A methionine, offering its flexible, hydrophobic side chain from a surface helix, marks this site on a phosphoesterase from Oceanidesulfovibrio. Around it lie other methionines, histidines and a short strand bearing charged side chains.

Target sequence: MLLAVLSDTHLDHPDARFSAIYDRYLAPADILLHCGDIVSPSMLHHLMMHPDLKAVGGNMDYWGVREMLTDTVSFEAEGFVVGAVHGWGSGHGLAEKVAAAFGQEYDLVCFGHTHVYQHSEIDGIHVVNPGSVTQPRKGPPSIAYVYLEKDEPIRVEVIPLDSM

The starting binder is a nanobody (VHH): QVQLVESGGGLVQAGGSLRLSCAASGSTFSIIMMGWYRQAPGKERELVAAIFLFDGAIYYADSVKGRFTISRDNAKNTVYLQMNSLKPEDTAVYYCAARLLYRSRKYWGQGTQVTVSS

The predicted pose of the binder on its target:
Amino acid sequence: MLLAVLSDTHLDHPDARFSAIYDRYLAPADILLHCGDIVSPSMLHHLMMHPDLKAVGGNMDYWGVREMLTDTVSFEAEGFVVGAVHGWGSGHGLAEKVAAAFGQEYDLVCFGHTHVYQHSEIDGIHVVNPGSVTQPRKGPPSIAYVYLEKDEPIRVEVIPLDSM
Amino acid sequence: QVQLVESGGGLVQAGGSLRLSCAASGSTFSIIMMGWYRQAPGKERELVAAIFLFDGAIYYADSVKGRFTISRDNAKNTVYLQMNSLKPEDTAVYYCAARLLYRSRKYWGQGTQVTVSS
């Protein structure tokens, strides 16, 4: 099972670049997970075309988008417990704060907010920030692929988008 | 919990028309999107048309633009797909889908067969 994780798209509409990213990397995934700051209704419409979109609200999401989203999501896939939240505050130590907020019953937790790709293992939890599709603060724009197979270790891969 | 019931499928000659209906029942206040997907034999299920109930926006796949029209009856929580100028390539099982507020997984109908003969 392939989980595609993206965050912090900060787009007023799905432009040609985003449509190409969606077709190449997001549409093929079994689950699409957006960690917030989408930010527009037309972007949410595009994401909702995916058969299994999971999304949380971010601090910059427009009111009409934010009303359609929760602060957190939680689900099971291939026997793994997965959570997501946008994130809060300055971003310092945010991966650790996110891990603590969800707890050790989670195998994978995804977040955004910082616009920085990160994969850490904290207290047995994979903590993943996919970076920003449009506004990275370090390195290239990115998404994350997470491979979930029952009874196998979780695998996480960064997908740089600088050629897009 | 939501149930979706499709109707209106059948056999039609190329150039003809069909109208599909999808009636939603159950906890329908929380439906924020309804759409039509189709699946031809040996192919993956593809989105054909969608209506986003929370703001009224409409999507069409390029292959059906100008030929298909999605509409809804708000009072009945029913969406329609008017399919005009049908082609043999439109032959598929057509599935109604709905997304609920704060739910990620879509609800699906049983499917209705559309067959377009040349």

None of these binders has been made or assayed, so all structures and outcomes are computed predictions. Numbering runs sequentially along each chain, not by an antibody scheme.

At the start, the binder's CDR1, CDR2 and nearby framework gather around the target's H45, M48, M49 and M68. CDR3 also meets M48 and reaches target residues H50, L53, K54 and E67 to T70.

Q: What does the first trial, K to M at position 106 in CDR3, do?

A: Predicted affinity rises, and M106 is carried forward. The lysine hydrogen-bonds to the target backbone at M48 and H50. The methionine instead rests against the target's P51 and forms a backbone-to-backbone hydrogen bond with it. The binder's R99 gives up its bond to the target's L53 and takes over the lysine's partners, while the binder's S104 pairs with the L53 backbone. The benefit may come from this whole rearrangement.

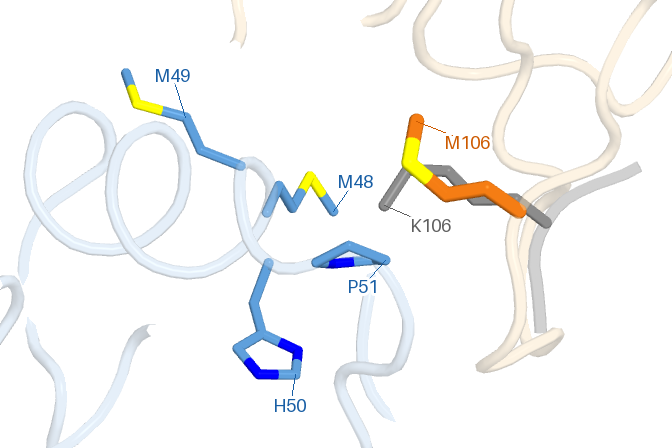
K to M at position 106, with the old side chain in gray, the new one in orange and target residues M48, M49, H50 and P51 in blue. These views use one predicted model apiece and draw its polar contacts as dashes; only those that persist from model to model count as bonds in the text.

Q: How does L to V at position 100 in CDR3 fare?

A: Predicted affinity stays about level, so L100 remains. Neither side chain makes a lasting contact with the target, which may be why shortening it matters little.

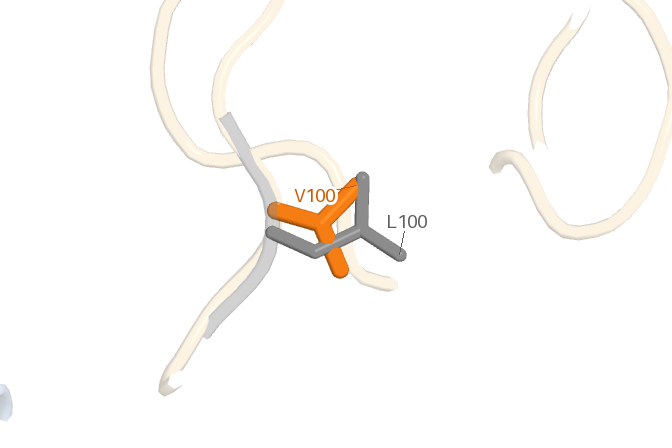
L to V at position 100, with no target residue near enough to draw.

Q: What about its neighbor, with L to T at position 101?

A: Predicted affinity falls, and the replacement is dropped. Leucine lies against the target's M68, whereas the shorter, more polar threonine finds no steady partner. The binder's Y102 also loses its hydrogen bond to the target's E67 backbone and its contact with T70, suggesting that leucine helps position the tyrosine.

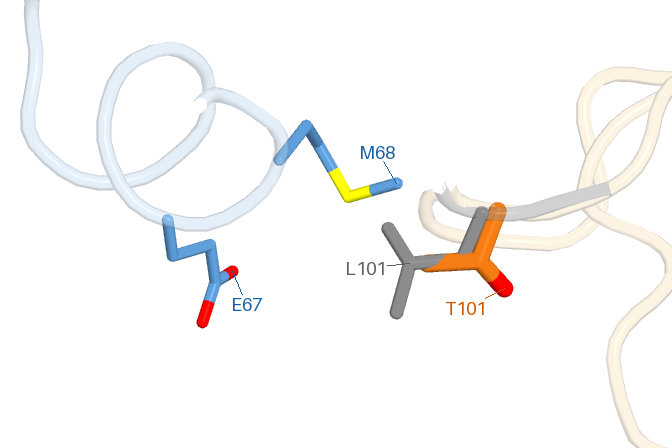
L to T at position 101, beside target residues E67 and M68.

Q: What follows from S to A at position 104 in CDR3?

A: Predicted affinity falls, so serine stays. Alanine still touches the target's K54, but it has no hydroxyl to hydrogen-bond with it. The backbone pairing with the target's L53 disappears too, and the binder's R105 leaves the target's D52. A small polar side chain seems to suit this charged strand.

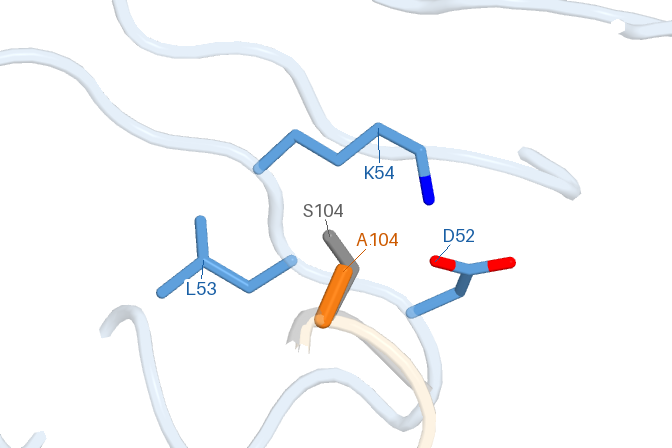
S to A at position 104, with target residues D52, L53 and K54.

Q: What happens in CDR2 with F to V at position 54 and Y to V at position 59 together?

A: Predicted affinity falls sharply, and neither is kept. F54 spans the target's L44, H45, M48 and M68, of which valine reaches only M68. Position 59 touches the target's M49 with either side chain. Trading two broad rings for short branches probably buries less surface, but this trial cannot say which replacement is responsible.

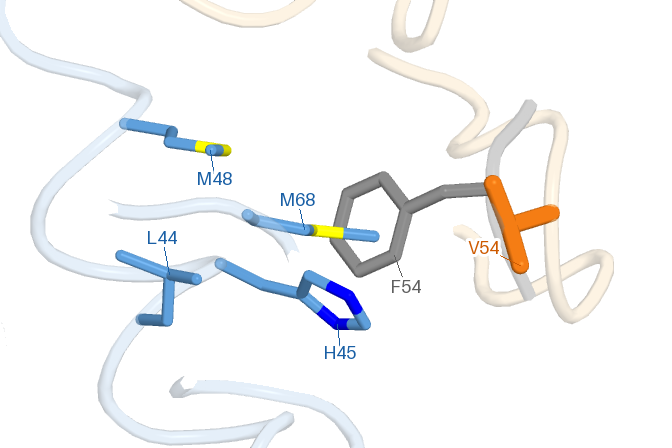
F to V at position 54, with target residues L44, H45, M48 and M68.

Q: And F to S at position 52, also in CDR2?

A: There is a large fall in predicted affinity, and F52 is retained. Its ring sits against the target's H45 and M48, a surface that a small polar serine would be unlikely to cover. The variant cannot be placed reliably on the target, so its new contacts are unknown.

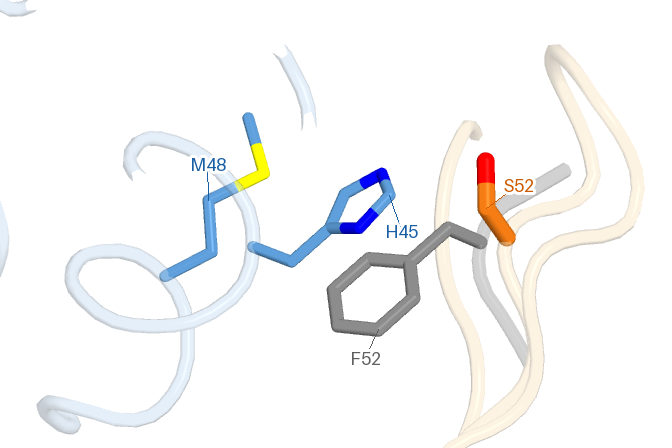
F to S at position 52, overlaid on the earlier design's pose beside target residues H45 and M48.

Q: What comes of pairing Y to W at position 59 with L to P at position 101?

A: Predicted affinity falls, and both are set aside. Tryptophan keeps the tyrosine's contact with the target's M49, while proline only grazes M68, the target residue that leucine covers. Proline also constrains the loop backbone, making it a plausible cause, though the two effects are not separated.

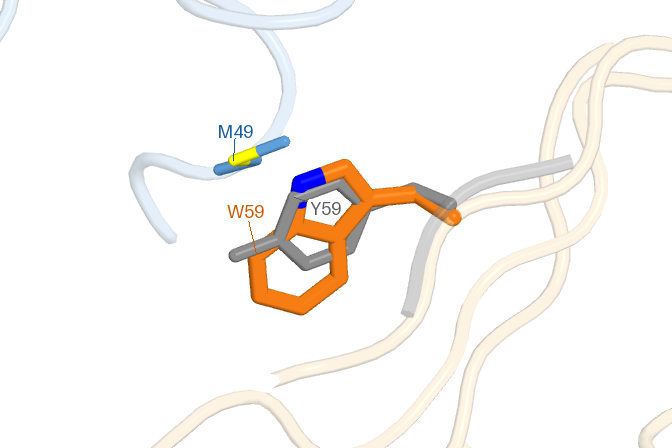
Y to W at position 59, next to target residue M49.

Q: How does the design respond to L to F at position 101?

A: Its predicted affinity falls, leaving leucine in place. Phenylalanine still meets the target's M68, but the binder's Y102 loses its bond to the E67 backbone and its contacts with M68 and L69. Hydrophobicity alone appears insufficient here, perhaps because the larger ring displaces its neighbor.

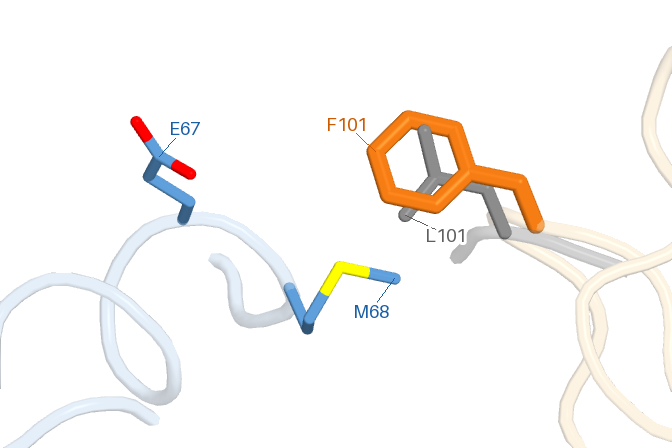
L to F at position 101, with target residues E67 and M68.

Q: What if I to V at position 32 in CDR1 accompanies S to A at position 104?

A: Predicted affinity falls, and the pair is discarded. In the best design so far, I32 touches the target's M48, while valine touches both M48 and M68. Alanine keeps the backbone pairing with the target's L53 this time, but the hydrogen bond to K54 is again lost, as is the contact between binder R105 and target D52. These losses, common to both alanine variants, may explain the result.

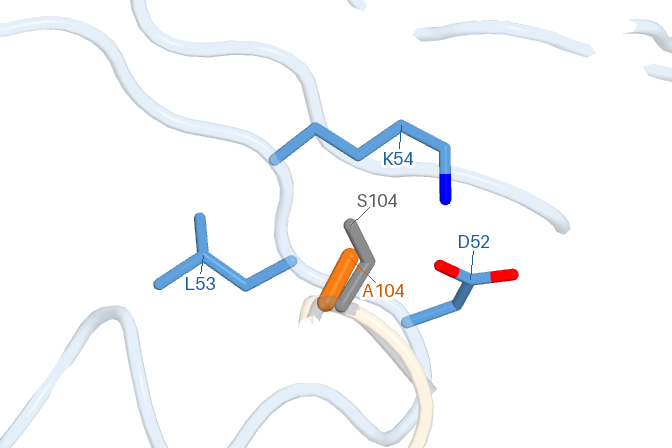
S to A at position 104, alongside target residues D52, L53 and K54.

Q: What is the effect of F to V at position 52 with Y to N at position 102?

A: Predicted affinity falls steeply, so both rings stay. Valine holds on to the target's H45 but loses M48. Asparagine merely brushes the target's M68 and T70, where tyrosine lies along M68, L69 and T70 and bonds to the E67 backbone. The binder's F54 also leaves M48. New contacts from binder Y59 to H45 and binder M106 to M49 apparently do not compensate, and neither replacement can be blamed alone.

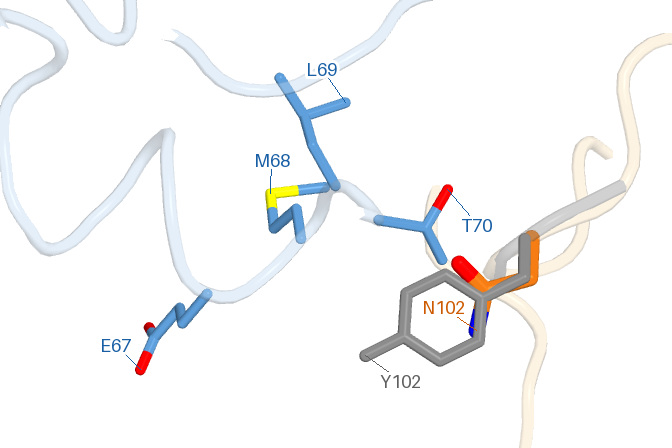
Y to N at position 102, with target residues E67, M68, L69 and T70.

Q: What does L to D at position 101 bring?

A: It brings a fall in predicted affinity and is not adopted. Like threonine, aspartate loses the target's M68, and the binder's Y102 lets go of E67 and T70. A short, charged side chain is probably a poor match for methionine.

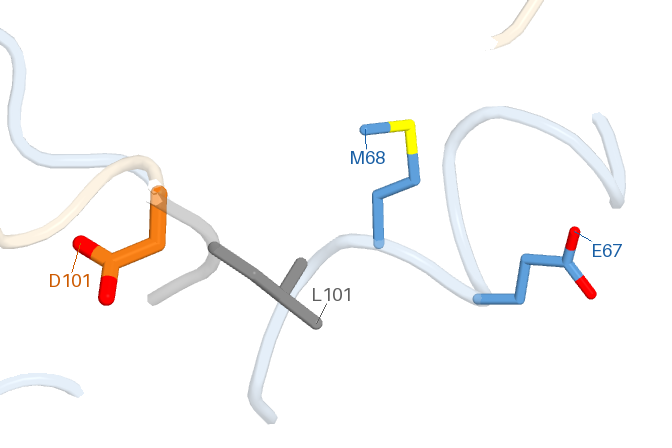
L to D at position 101, near target residues E67 and M68.

Q: How does R to I at position 99 in CDR3 turn out?

A: Predicted affinity falls a long way, and arginine stays. R99 leans on the target's M48 and hydrogen-bonds to the backbone of M48 and H50. An isoleucine side chain cannot donate such bonds, a likely reason for the fall, although the variant has no dependable modelled pose to inspect.

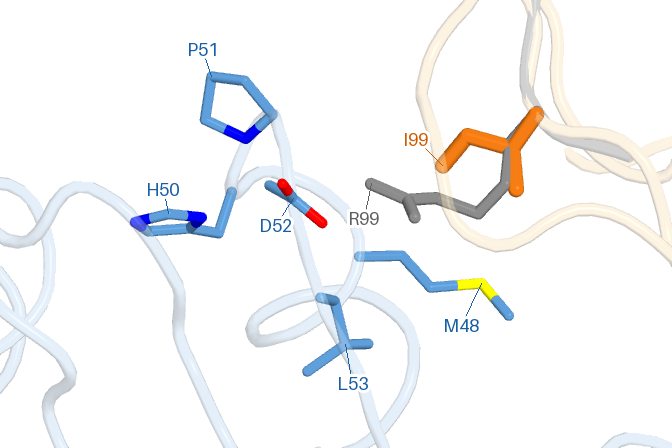
R to I at position 99, overlaid on the earlier design's pose with target residues M48, H50, P51, D52 and L53.

Q: What results from I to V at position 32 combined with F to E at position 54?

A: Predicted affinity rises, and both replacements join M106 in the best design so far. Position 32 shifts from the target's M48 to M68. Glutamate gives up the ring's contacts with the target's L44, H45, M48 and M68 and sits near E67, a like charge, while the binder's D55 loses its bond to H45. Meanwhile the binder's M33 moves from M48 to M49, which binder residues A50 and F52 now touch as well.

Closer packing around M49 may outweigh the losses, but the contacts do not clearly explain the rise, and neither replacement can take sole credit. The result does show that a ring at position 54 is dispensable in this setting.

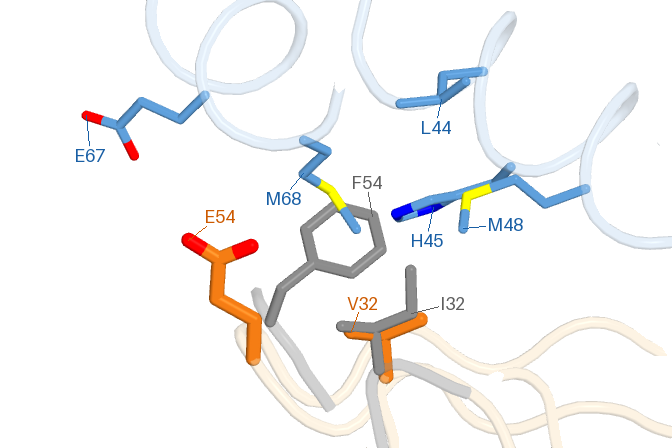
F to E at position 54 and I to V at position 32, with target residues L44, H45, M48, E67 and M68.

Q: What does reversing a charge, R to E at position 103 in CDR3, do?

A: Predicted affinity rises, and E103 is kept. Neither side chain contacts the target steadily, and the gain seen elsewhere is binder V32 reaching target M48. An effect on loop shape or overall charge is possible, but the contacts leave the cause open.

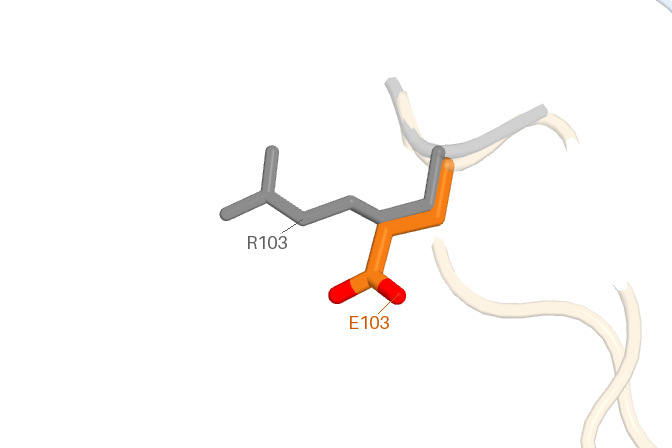
R to E at position 103, with no target residue close enough to show.

Q: And what of F to H at position 52?

A: Predicted affinity falls markedly, so phenylalanine remains. F52 now spans the target's H45, M48 and M49, whereas histidine keeps only H45. The binder's Y59 loses its hydrogen bond and packing with H45, although binder M33 regains M48. A smaller, more polar ring seems ill suited to these methionines.

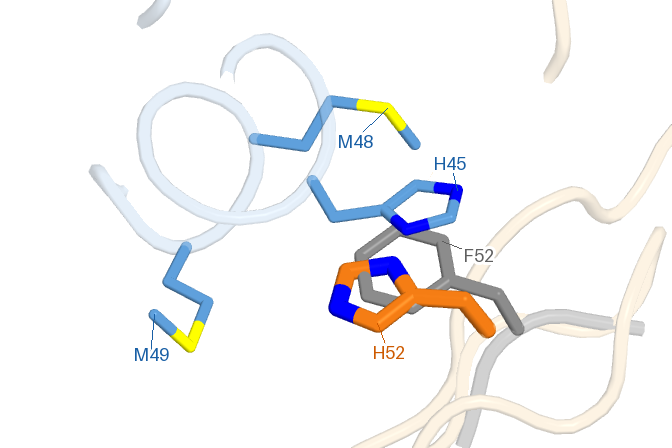
F to H at position 52, with target residues H45, M48 and M49.

Q: Which design is best overall?

A: It carries I to V at position 32, F to E at position 54, R to E at position 103 and K to M at position 106. Its predicted affinity is far above that of the start, and its interface is modelled with moderate confidence.

Final sequence: QVQLVESGGGLVQAGGSLRLSCAASGSTFSIVMMGWYRQAPGKERELVAAIFLEDGAIYYADSVKGRFTISRDNAKNTVYLQMNSLKPEDTAVYYCAARLLYESRMYWGQGTQVTVSS

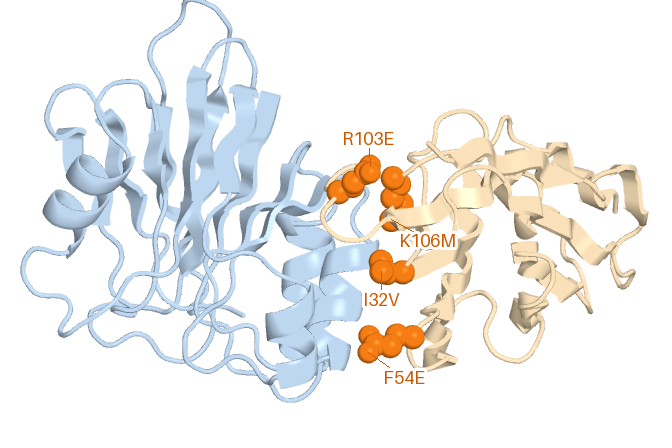
The whole final complex, with the target pale blue, the binder pale orange and the side chains that differ from the start as orange spheres.

Q: What does this target want from a binder?

A: The predictions favor hydrophobic cover for the target's M48, M49 and M68, edged with hydrogen bonds. On the binder, that means a nonpolar ring at position 52, arginine at 99 to reach the target backbone, leucine at 101 against M68, and serine at 104 to bond with K54. Methionine is preferred to lysine at 106, beside the target's P51. The tyrosines at 59 and 102 supply both packing and hydrogen bonds, though each is replaced only in combination. V32 and E54 are favored as a pair, and E103 without any steady contact.

The predictions argue against small or polar residues at 52, against removing the hydrogen-bonding side chains at 99 and 104, and against a polar, charged or bulkier substitute for leucine at 101.